Side-chain swaps in a minibinder against an ATP synthase delta/epsilon domain

The target is an ATP synthase F1 complex delta/epsilon subunit N-terminal domain-containing protein from unclassified Candidatus Margulisiibacteriota, possibly one domain of it: MSQKLQCKIWSLKEKLFEGEIDSITYPNIDLGPTTILKDHIATVGLIKKGKLKYQANDELQSLEVSKGIIHVEKNQVVVLLMPS

The starting design is a 93-residue minibinder: SEEEVEEIMKAVTVGLRKALAESDNAADYLDENGNFKPEVLRTLAAIRRFVALNEDGEYSIEDLLAMVSAFLKNVFGLPDIADFLFEELKKQQ

The predicted pose of the binder on its target:
């Protein structure tokens, strides 16, 4: 019954990532580095300039980002990034 | 500009309400009076802030609405959301 996080990362008209992840850490504009694990409560956040990091296939991936928005609900993570 | 943000957010708010009301999942997102449930309101507030990050005006209203449409499609599972949002934008012009 335990589900991993399902993640989609999107920029303008381009999908940058889609797949299962163990975790995602984003630079929250209000809170600073914020980490989402499975079964996290519903949340929406704004992403500031920094590094977006996610654990996929036992490897940590890192993506430079400038501005964005993240939505988390029921182990679904959707990230929209504004290109810079 | 603040005027452009308001134009986008009017289209988003009106279009999303219509799209949700016609969807199979309306009860998950709208209350018995047709008002947005709190989780939708929080998402809309975040979208407003996201759109406001276009401070240099590098992206057109249409590009921002397309970005928001893609986001809402993935968040709420609304395949026709872009049509609803762009229809509302056109009405404002």
């Amino acid at each position: 019954m335990s589900q991993k996080l399902q993640c989609k990362i999107w920029s303008l008209k381009e999908k940058l990532f889609e797949g299962e992840i163990d975790s995602i850490t984003y630079p929250n504009i209000d809170l600073g580095p914020t980490t989402i694990l499975k079964d996290h409560i519903a949340t929406v956040g704004l992403i500031k300039k920094g590094k977006l990091k996610y654990q996929a296939n036992d490897e940590l991936q890192s993506l430079e980002v400038s501005k964005g928005i993240i939505h988390v609900e029921k182990n679904q993570v959707v990230v929209l990034l504004m290109p810079s | 500009s603040e005027e452009e943000v308001e134009e986008i957010m009017k289209a988003v708010t009106v279009g999303l309400r219509k799209a949700l009301a016609e969807s199979d999942n309306a009860a998950d997102y709208l209350d018995e009076n047709g008002n947005f449930k709190p989780e939708v309101l929080r998402t809309l507030a975040a979208i407003r802030r996201f759109v406001a990050l276009n401070e240099d005006g590098e992206y057109s209203i249409e590009d921002l609405l397309a970005m928001v449409s893609a986001f809402l499609k993935n968040v709420f599972g609304l395949p026709d959301i872009a049509d609803f949002l762009f229809e509302e934008l056109k009405k404002q012009q």

The site is mostly strand surface. Target Val44, Leu46, Gly68, Ile69, Val78 and Leu80 form a nonpolar patch that extends to Leu12, Ile29 and Met82 in the loops, with Lys8, Trp10, Asp30, Lys67 and His71 around it. The binder covers this with helices 2 and 3 and the loop between them. All structures and binding outcomes here come from computation, and none is measured. Each mutant is made from and compared with the working design, the best so far.

The first mutant pairs p.Leu53Tyr in helix 2 with p.Tyr59Val in the loop, and is predicted to be tolerated, with no gain. Binder Tyr53 keeps the backbone hydrogen bond to target Lys67, spreads onto Ile29, Leu46 and Gly68, and bonds to the Ile47 backbone. Binder Val59 gives up target Met82 and the hydrogen bond to Pro83. Gain and loss may cancel, and the starting sequence remains the working design.

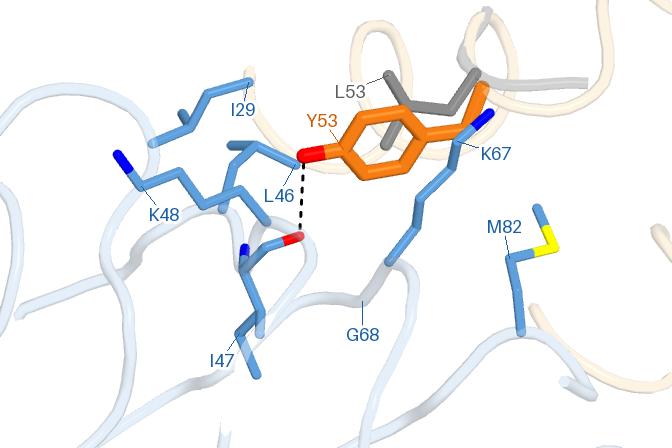
The p.Leu53Tyr swap, old side chain gray and new orange, with target residues including Ile29, Leu46, Ile47 and Lys67 in blue. Dashes in these pictures mark polar contacts in a single prediction; the text follows the consensus of the predictions, so the two can differ.

Combining p.Tyr59Phe with p.Phe71Trp in helix 3 is predicted to be very damaging. Binder Phe71 lies against target Ile69, His71, Val78 and Leu80, whereas the larger indole leaves His71 and Val78 for Val44. Lacking a hydroxyl, binder Phe59 loses the bond to target Pro83. Either change could be responsible.

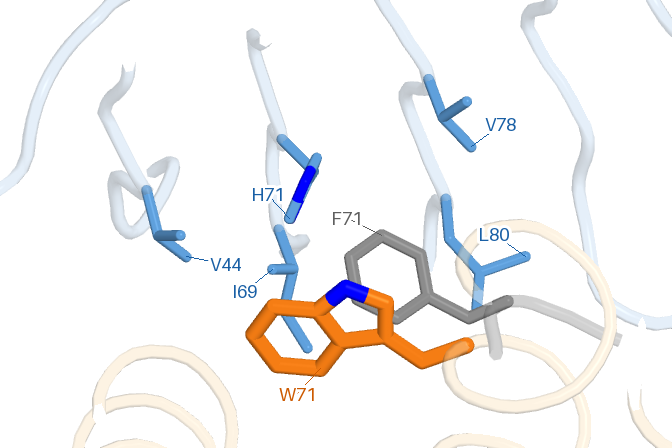
The p.Phe71Trp swap among target Val44, Ile69, His71, Val78 and Leu80.

With p.Glu39Asp and p.Ala46Asn, both in helix 2, the design is far less likely to bind, by the model. The shorter acid withdraws from the like-charged target Glu73, which should cost little. Binder Asn46 keeps target Val44 but loses Ile69, so a polar amide on nonpolar surface seems the likelier problem.

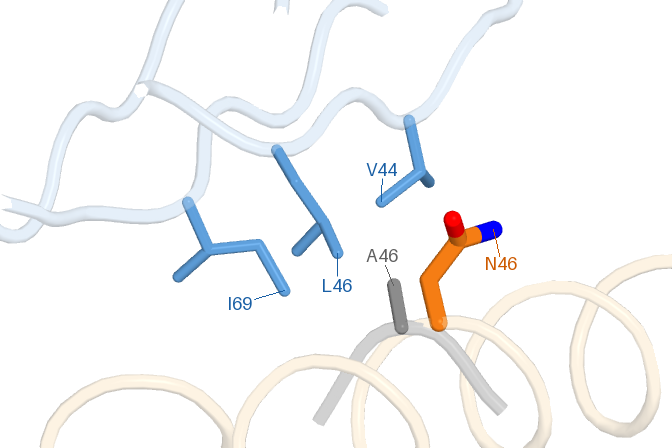
The p.Ala46Asn swap beside target Val44, Leu46 and Ile69.

Also in helix 2, p.Phe50His with p.Leu53Glu is predicted to be very harmful. Binder Phe50 covers target Gly68, Ile69, Leu80 and Met82, and the smaller, more polar histidine lets go of Gly68 and Leu80. Binder Glu53 retains only the backbone bond to target Lys67, forming no salt bridge to make up for the lost packing.

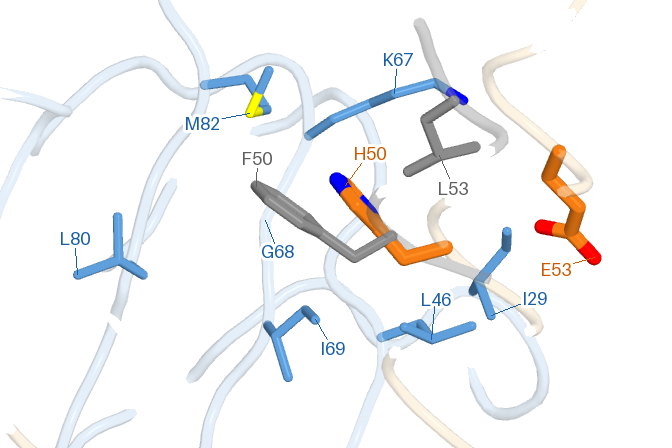
The p.Phe50His and p.Leu53Glu swaps near target Lys67, Gly68, Ile69, Leu80 and Met82.

The mutant carrying p.Leu53Met and p.Tyr59Asp is less likely to bind, by the model. Binder Met53 reaches target Ile29 but loses the backbone bond to Lys67. Binder Asp59 trades target Pro83 for a salt bridge to Lys67, while binder Phe50 slips off target Leu80. The new charge pairing apparently does not repay these losses.

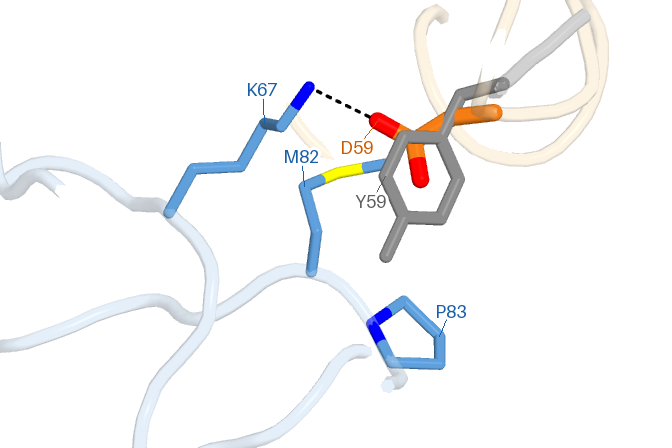
The p.Tyr59Asp swap by target Lys67, Met82 and Pro83, with the old binder laid onto the new pose.

Putting p.Arg49Leu in helix 2 and p.Asn74Tyr in helix 3 is predicted to be severely damaging. The leucine still touches target Leu46 but cannot replace arginine's salt bridge to Asp30. The tyrosine finds target Trp10, abandoning Val78 and the hydrogen bond to Lys8. Each helix thus loses a polar anchor.

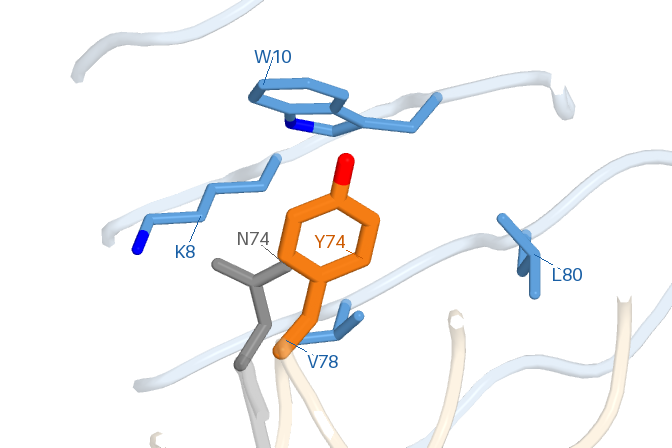
The p.Asn74Tyr swap with target Lys8, Trp10, Val78 and Leu80.

Together, p.Ala46Thr and p.Phe50Glu are predicted to be very harmful. The binder can no longer be placed reliably, so there are no new contacts to read. Burying a carboxylate where the phenyl ring meets target Ile69 and Leu80 is a plausible cause.

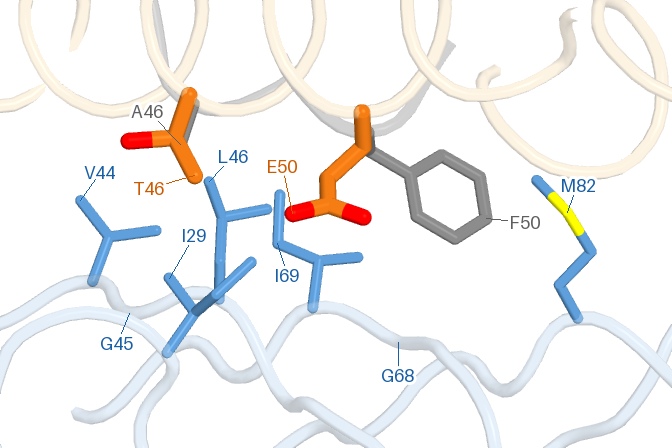
The p.Phe50Glu and p.Ala46Thr swaps laid onto the earlier design's pose, near target Val44, Leu46, Ile69 and Met82.

Introducing p.Arg49Tyr with p.Met67Tyr in helix 3 makes binding much less likely, by the model. Binder Tyr67 touches target Leu12 and Leu80 just as methionine does, so its contacts reveal no fault. Binder Tyr49 gains target Ile29 but forfeits Asp30, which suggests that extra packing is a poor substitute for that salt bridge.

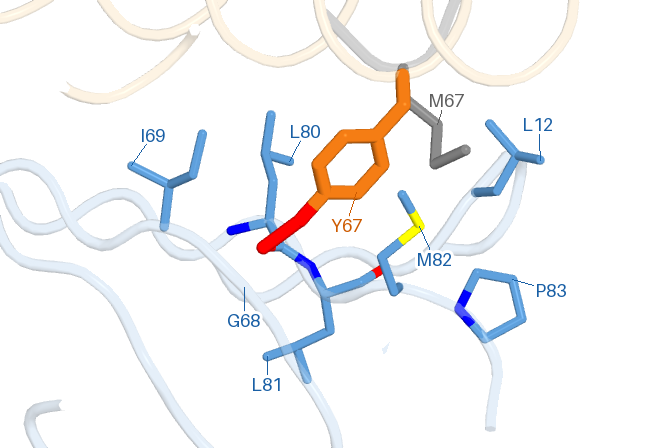
The p.Met67Tyr swap near target Leu12, Leu80 and Met82.

When p.Arg49Tyr comes instead with p.Val75Tyr in helix 3, the pair is predicted to be very damaging, and no trustworthy pose emerges. Tyrosine offers no charge to target Asp30, and a large ring may not fit where binder Val75 meets target His71 and Val78.

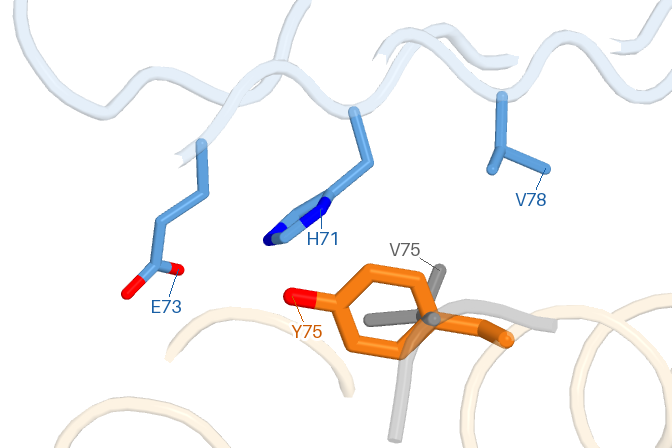
The p.Val75Tyr swap beside target His71, Glu73 and Val78.

The pairing of p.Ala46Thr and p.Asn74Glu is predicted to be harmless, though no better, and is not kept. Binder Thr46 holds target Val44 and Ile69 and adds Gly45 and Leu46. Binder Glu74 turns the hydrogen bond with target Lys8 into a salt bridge. Since threonine is accommodated here, binder Glu50 is the likelier culprit in the earlier mutant containing it.

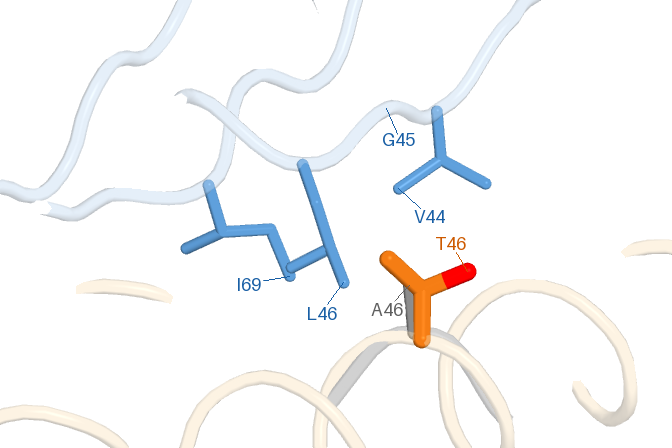
The p.Ala46Thr swap against target Val44, Gly45, Leu46 and Ile69.

A mutant with p.Arg49Ile and p.Phe50Asn is far less likely to bind, by the model. Its placement is too uncertain to interpret, but it lacks both the charge that pairs with target Asp30 and the ring that covers the nonpolar patch.

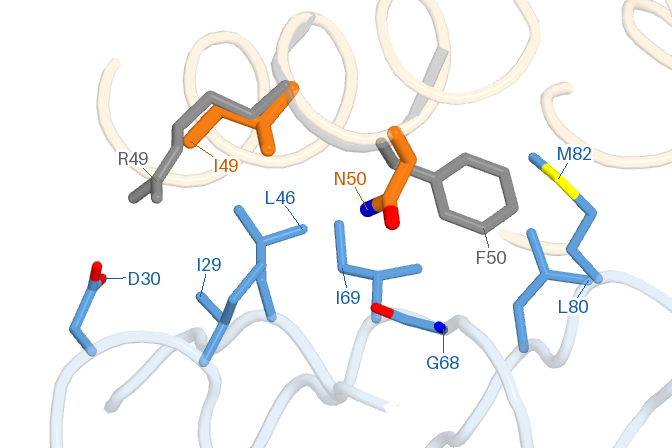
The p.Phe50Asn and p.Arg49Ile swaps laid onto the earlier design's pose, near target Asp30, Leu46, Ile69 and Leu80.

The swaps p.Phe50Ile and p.Val75Ile are predicted to be very harmful. Binder Ile50 picks up target Leu46 but misses Gly68 and Leu80, and binder positions 71, 74 and 75 all lose target Val78. Both new residues are hydrophobic, so shape seems to matter as well as polarity.

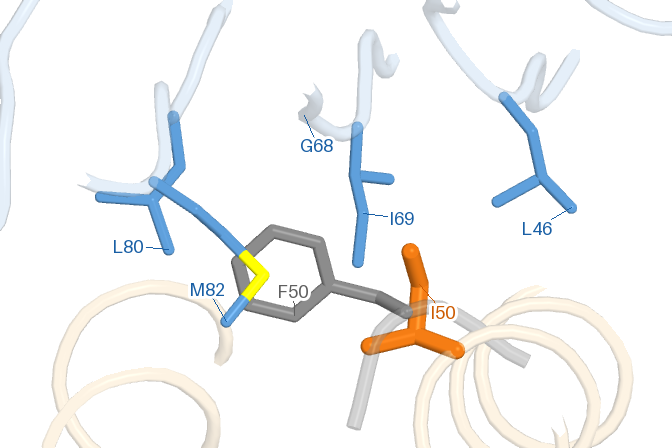
The p.Phe50Ile swap among target Leu46, Gly68, Ile69, Leu80 and Met82.

Bringing together p.Leu53Met and p.Asn74Asp is predicted to be advantageous. The flexible binder Met53 adds target Leu46 while preserving its packing and backbone bond with Lys67. Binder Asp74 stays on target Val78, forms a salt bridge to Lys8 and hydrogen-bonds to Trp10, a bond not seen with glutamate. Neither swap is tested alone, and both pass into the working design.

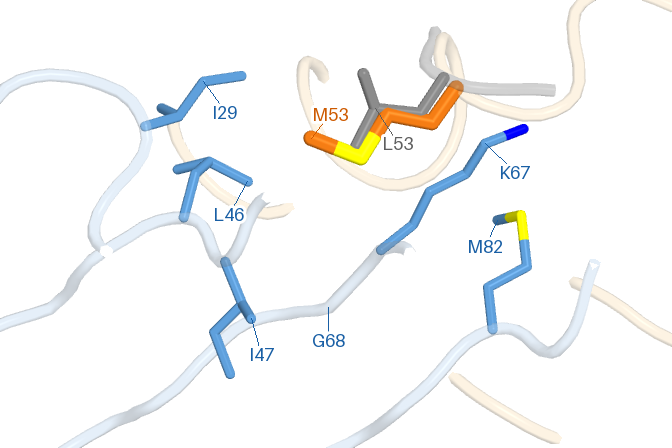
The p.Leu53Met swap near target Ile29, Leu46 and Lys67.

On this background, p.Ala46Trp with p.Val75Thr is predicted to be severely damaging. Binder Trp46 exchanges target Ile69 for Leu46, binder Thr75 and Phe71 lose target Val78, and binder Asp74 loses its bond to target Trp10. Bulk on one helix or polarity on the other may disturb the seating.

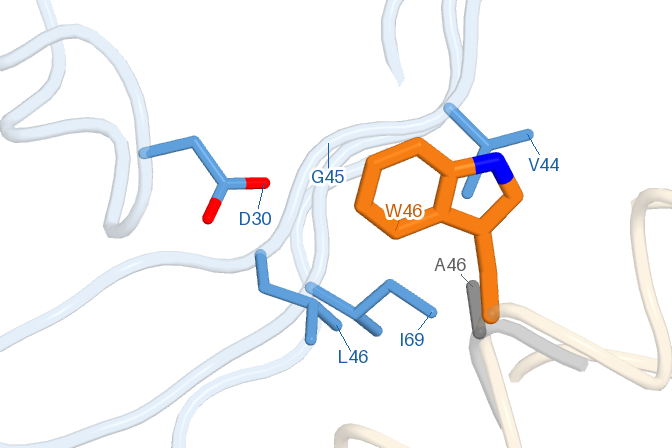
The p.Ala46Trp swap near target Val44, Leu46 and Ile69.

In helix 3, p.Ala70Thr and p.Lys73Arg are predicted to be helpful. Binder Ala70 only grazes target Trp10, whereas threonine rests against it, and binder Arg73 brushes the same residue where lysine has no lasting partner. Better coverage of the indole may outweigh the packing lost between binder Ala46 and target Ile69 and between binder Asp74 and target Lys8. Both swaps join the working design.

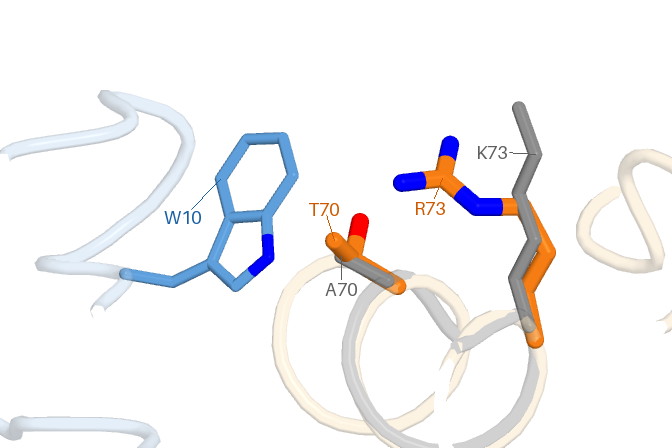
The p.Ala70Thr and p.Lys73Arg swaps beside target Trp10.

Adding p.Arg49Val and the loop swap p.Glu58Gln leaves the design much less likely to bind, by the model. Binder position 58 only skims the target's C-terminal end with either residue. Binder Val49 keeps target Leu46 but not Asp30, so the missing salt bridge is the more probable explanation.

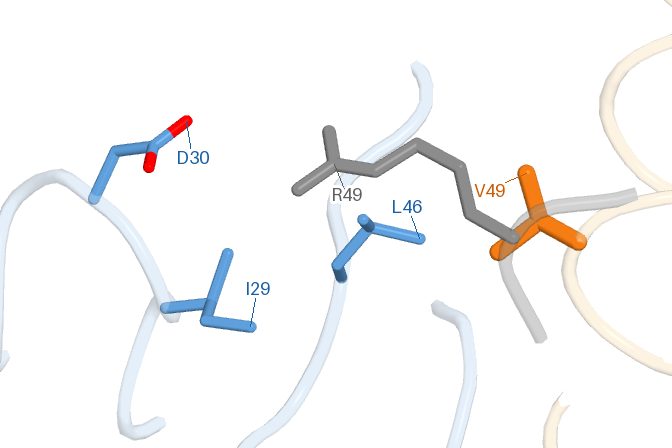
The p.Arg49Val swap with target Ile29, Asp30 and Leu46.

The combination of p.Phe71Ile and p.Asp74Ala is predicted to be very harmful. Binder Ile71 holds target Ile69 and Leu80 but falls short of His71 and Val78. Binder Ala74 still touches target Val78 but cannot bond to Lys8 or Trp10, so helix 3 loses packing and polar contacts together.

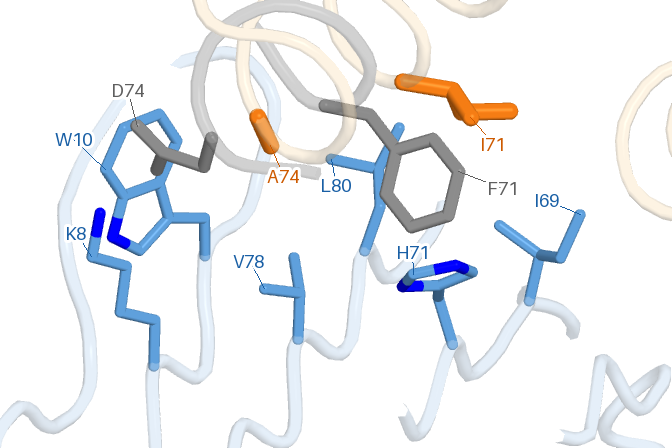
The p.Phe71Ile and p.Asp74Ala swaps among target Lys8, Trp10, Ile69, His71, Val78 and Leu80.

The best design overall carries p.Leu53Met, p.Ala70Thr, p.Lys73Arg and p.Asn74Asp. Its interface is confidently predicted, and by the model it is more likely to bind than the start: SEEEVEEIMKAVTVGLRKALAESDNAADYLDENGNFKPEVLRTLAAIRRFVAMNEDGEYSIEDLLAMVSTFLRDVFGLPDIADFLFEELKKQQ

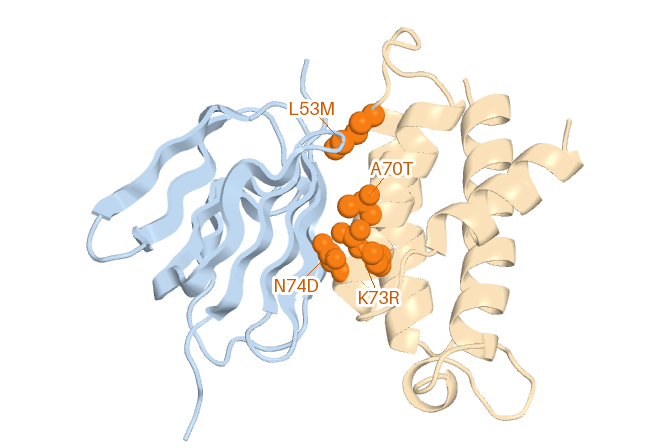
The final complex, target pale blue and binder pale orange, with side chains that differ from the start as orange spheres.

Because the swaps come in pairs, the preferences at single positions are inferences. The predictions favor phenylalanines at binder positions 50 and 71, over target Ile69 and Leu80, flanked by matched charges: binder Arg49 for target Asp30, and binder Asp74 for target Lys8, with a hydrogen bond to Trp10. They also favor a large, mostly nonpolar residue such as methionine at binder position 53, spanning target Leu46 and Lys67, and binder Thr70 with Arg73 beside target Trp10. On the binder, position 46 is best kept to alanine or threonine, and Tyr59, Met67 and Val75 are worth retaining. The predictions argue against replacing either phenylalanine, trading the salt bridges for hydrophobic contact, or putting something larger or more polar in place of binder Val75.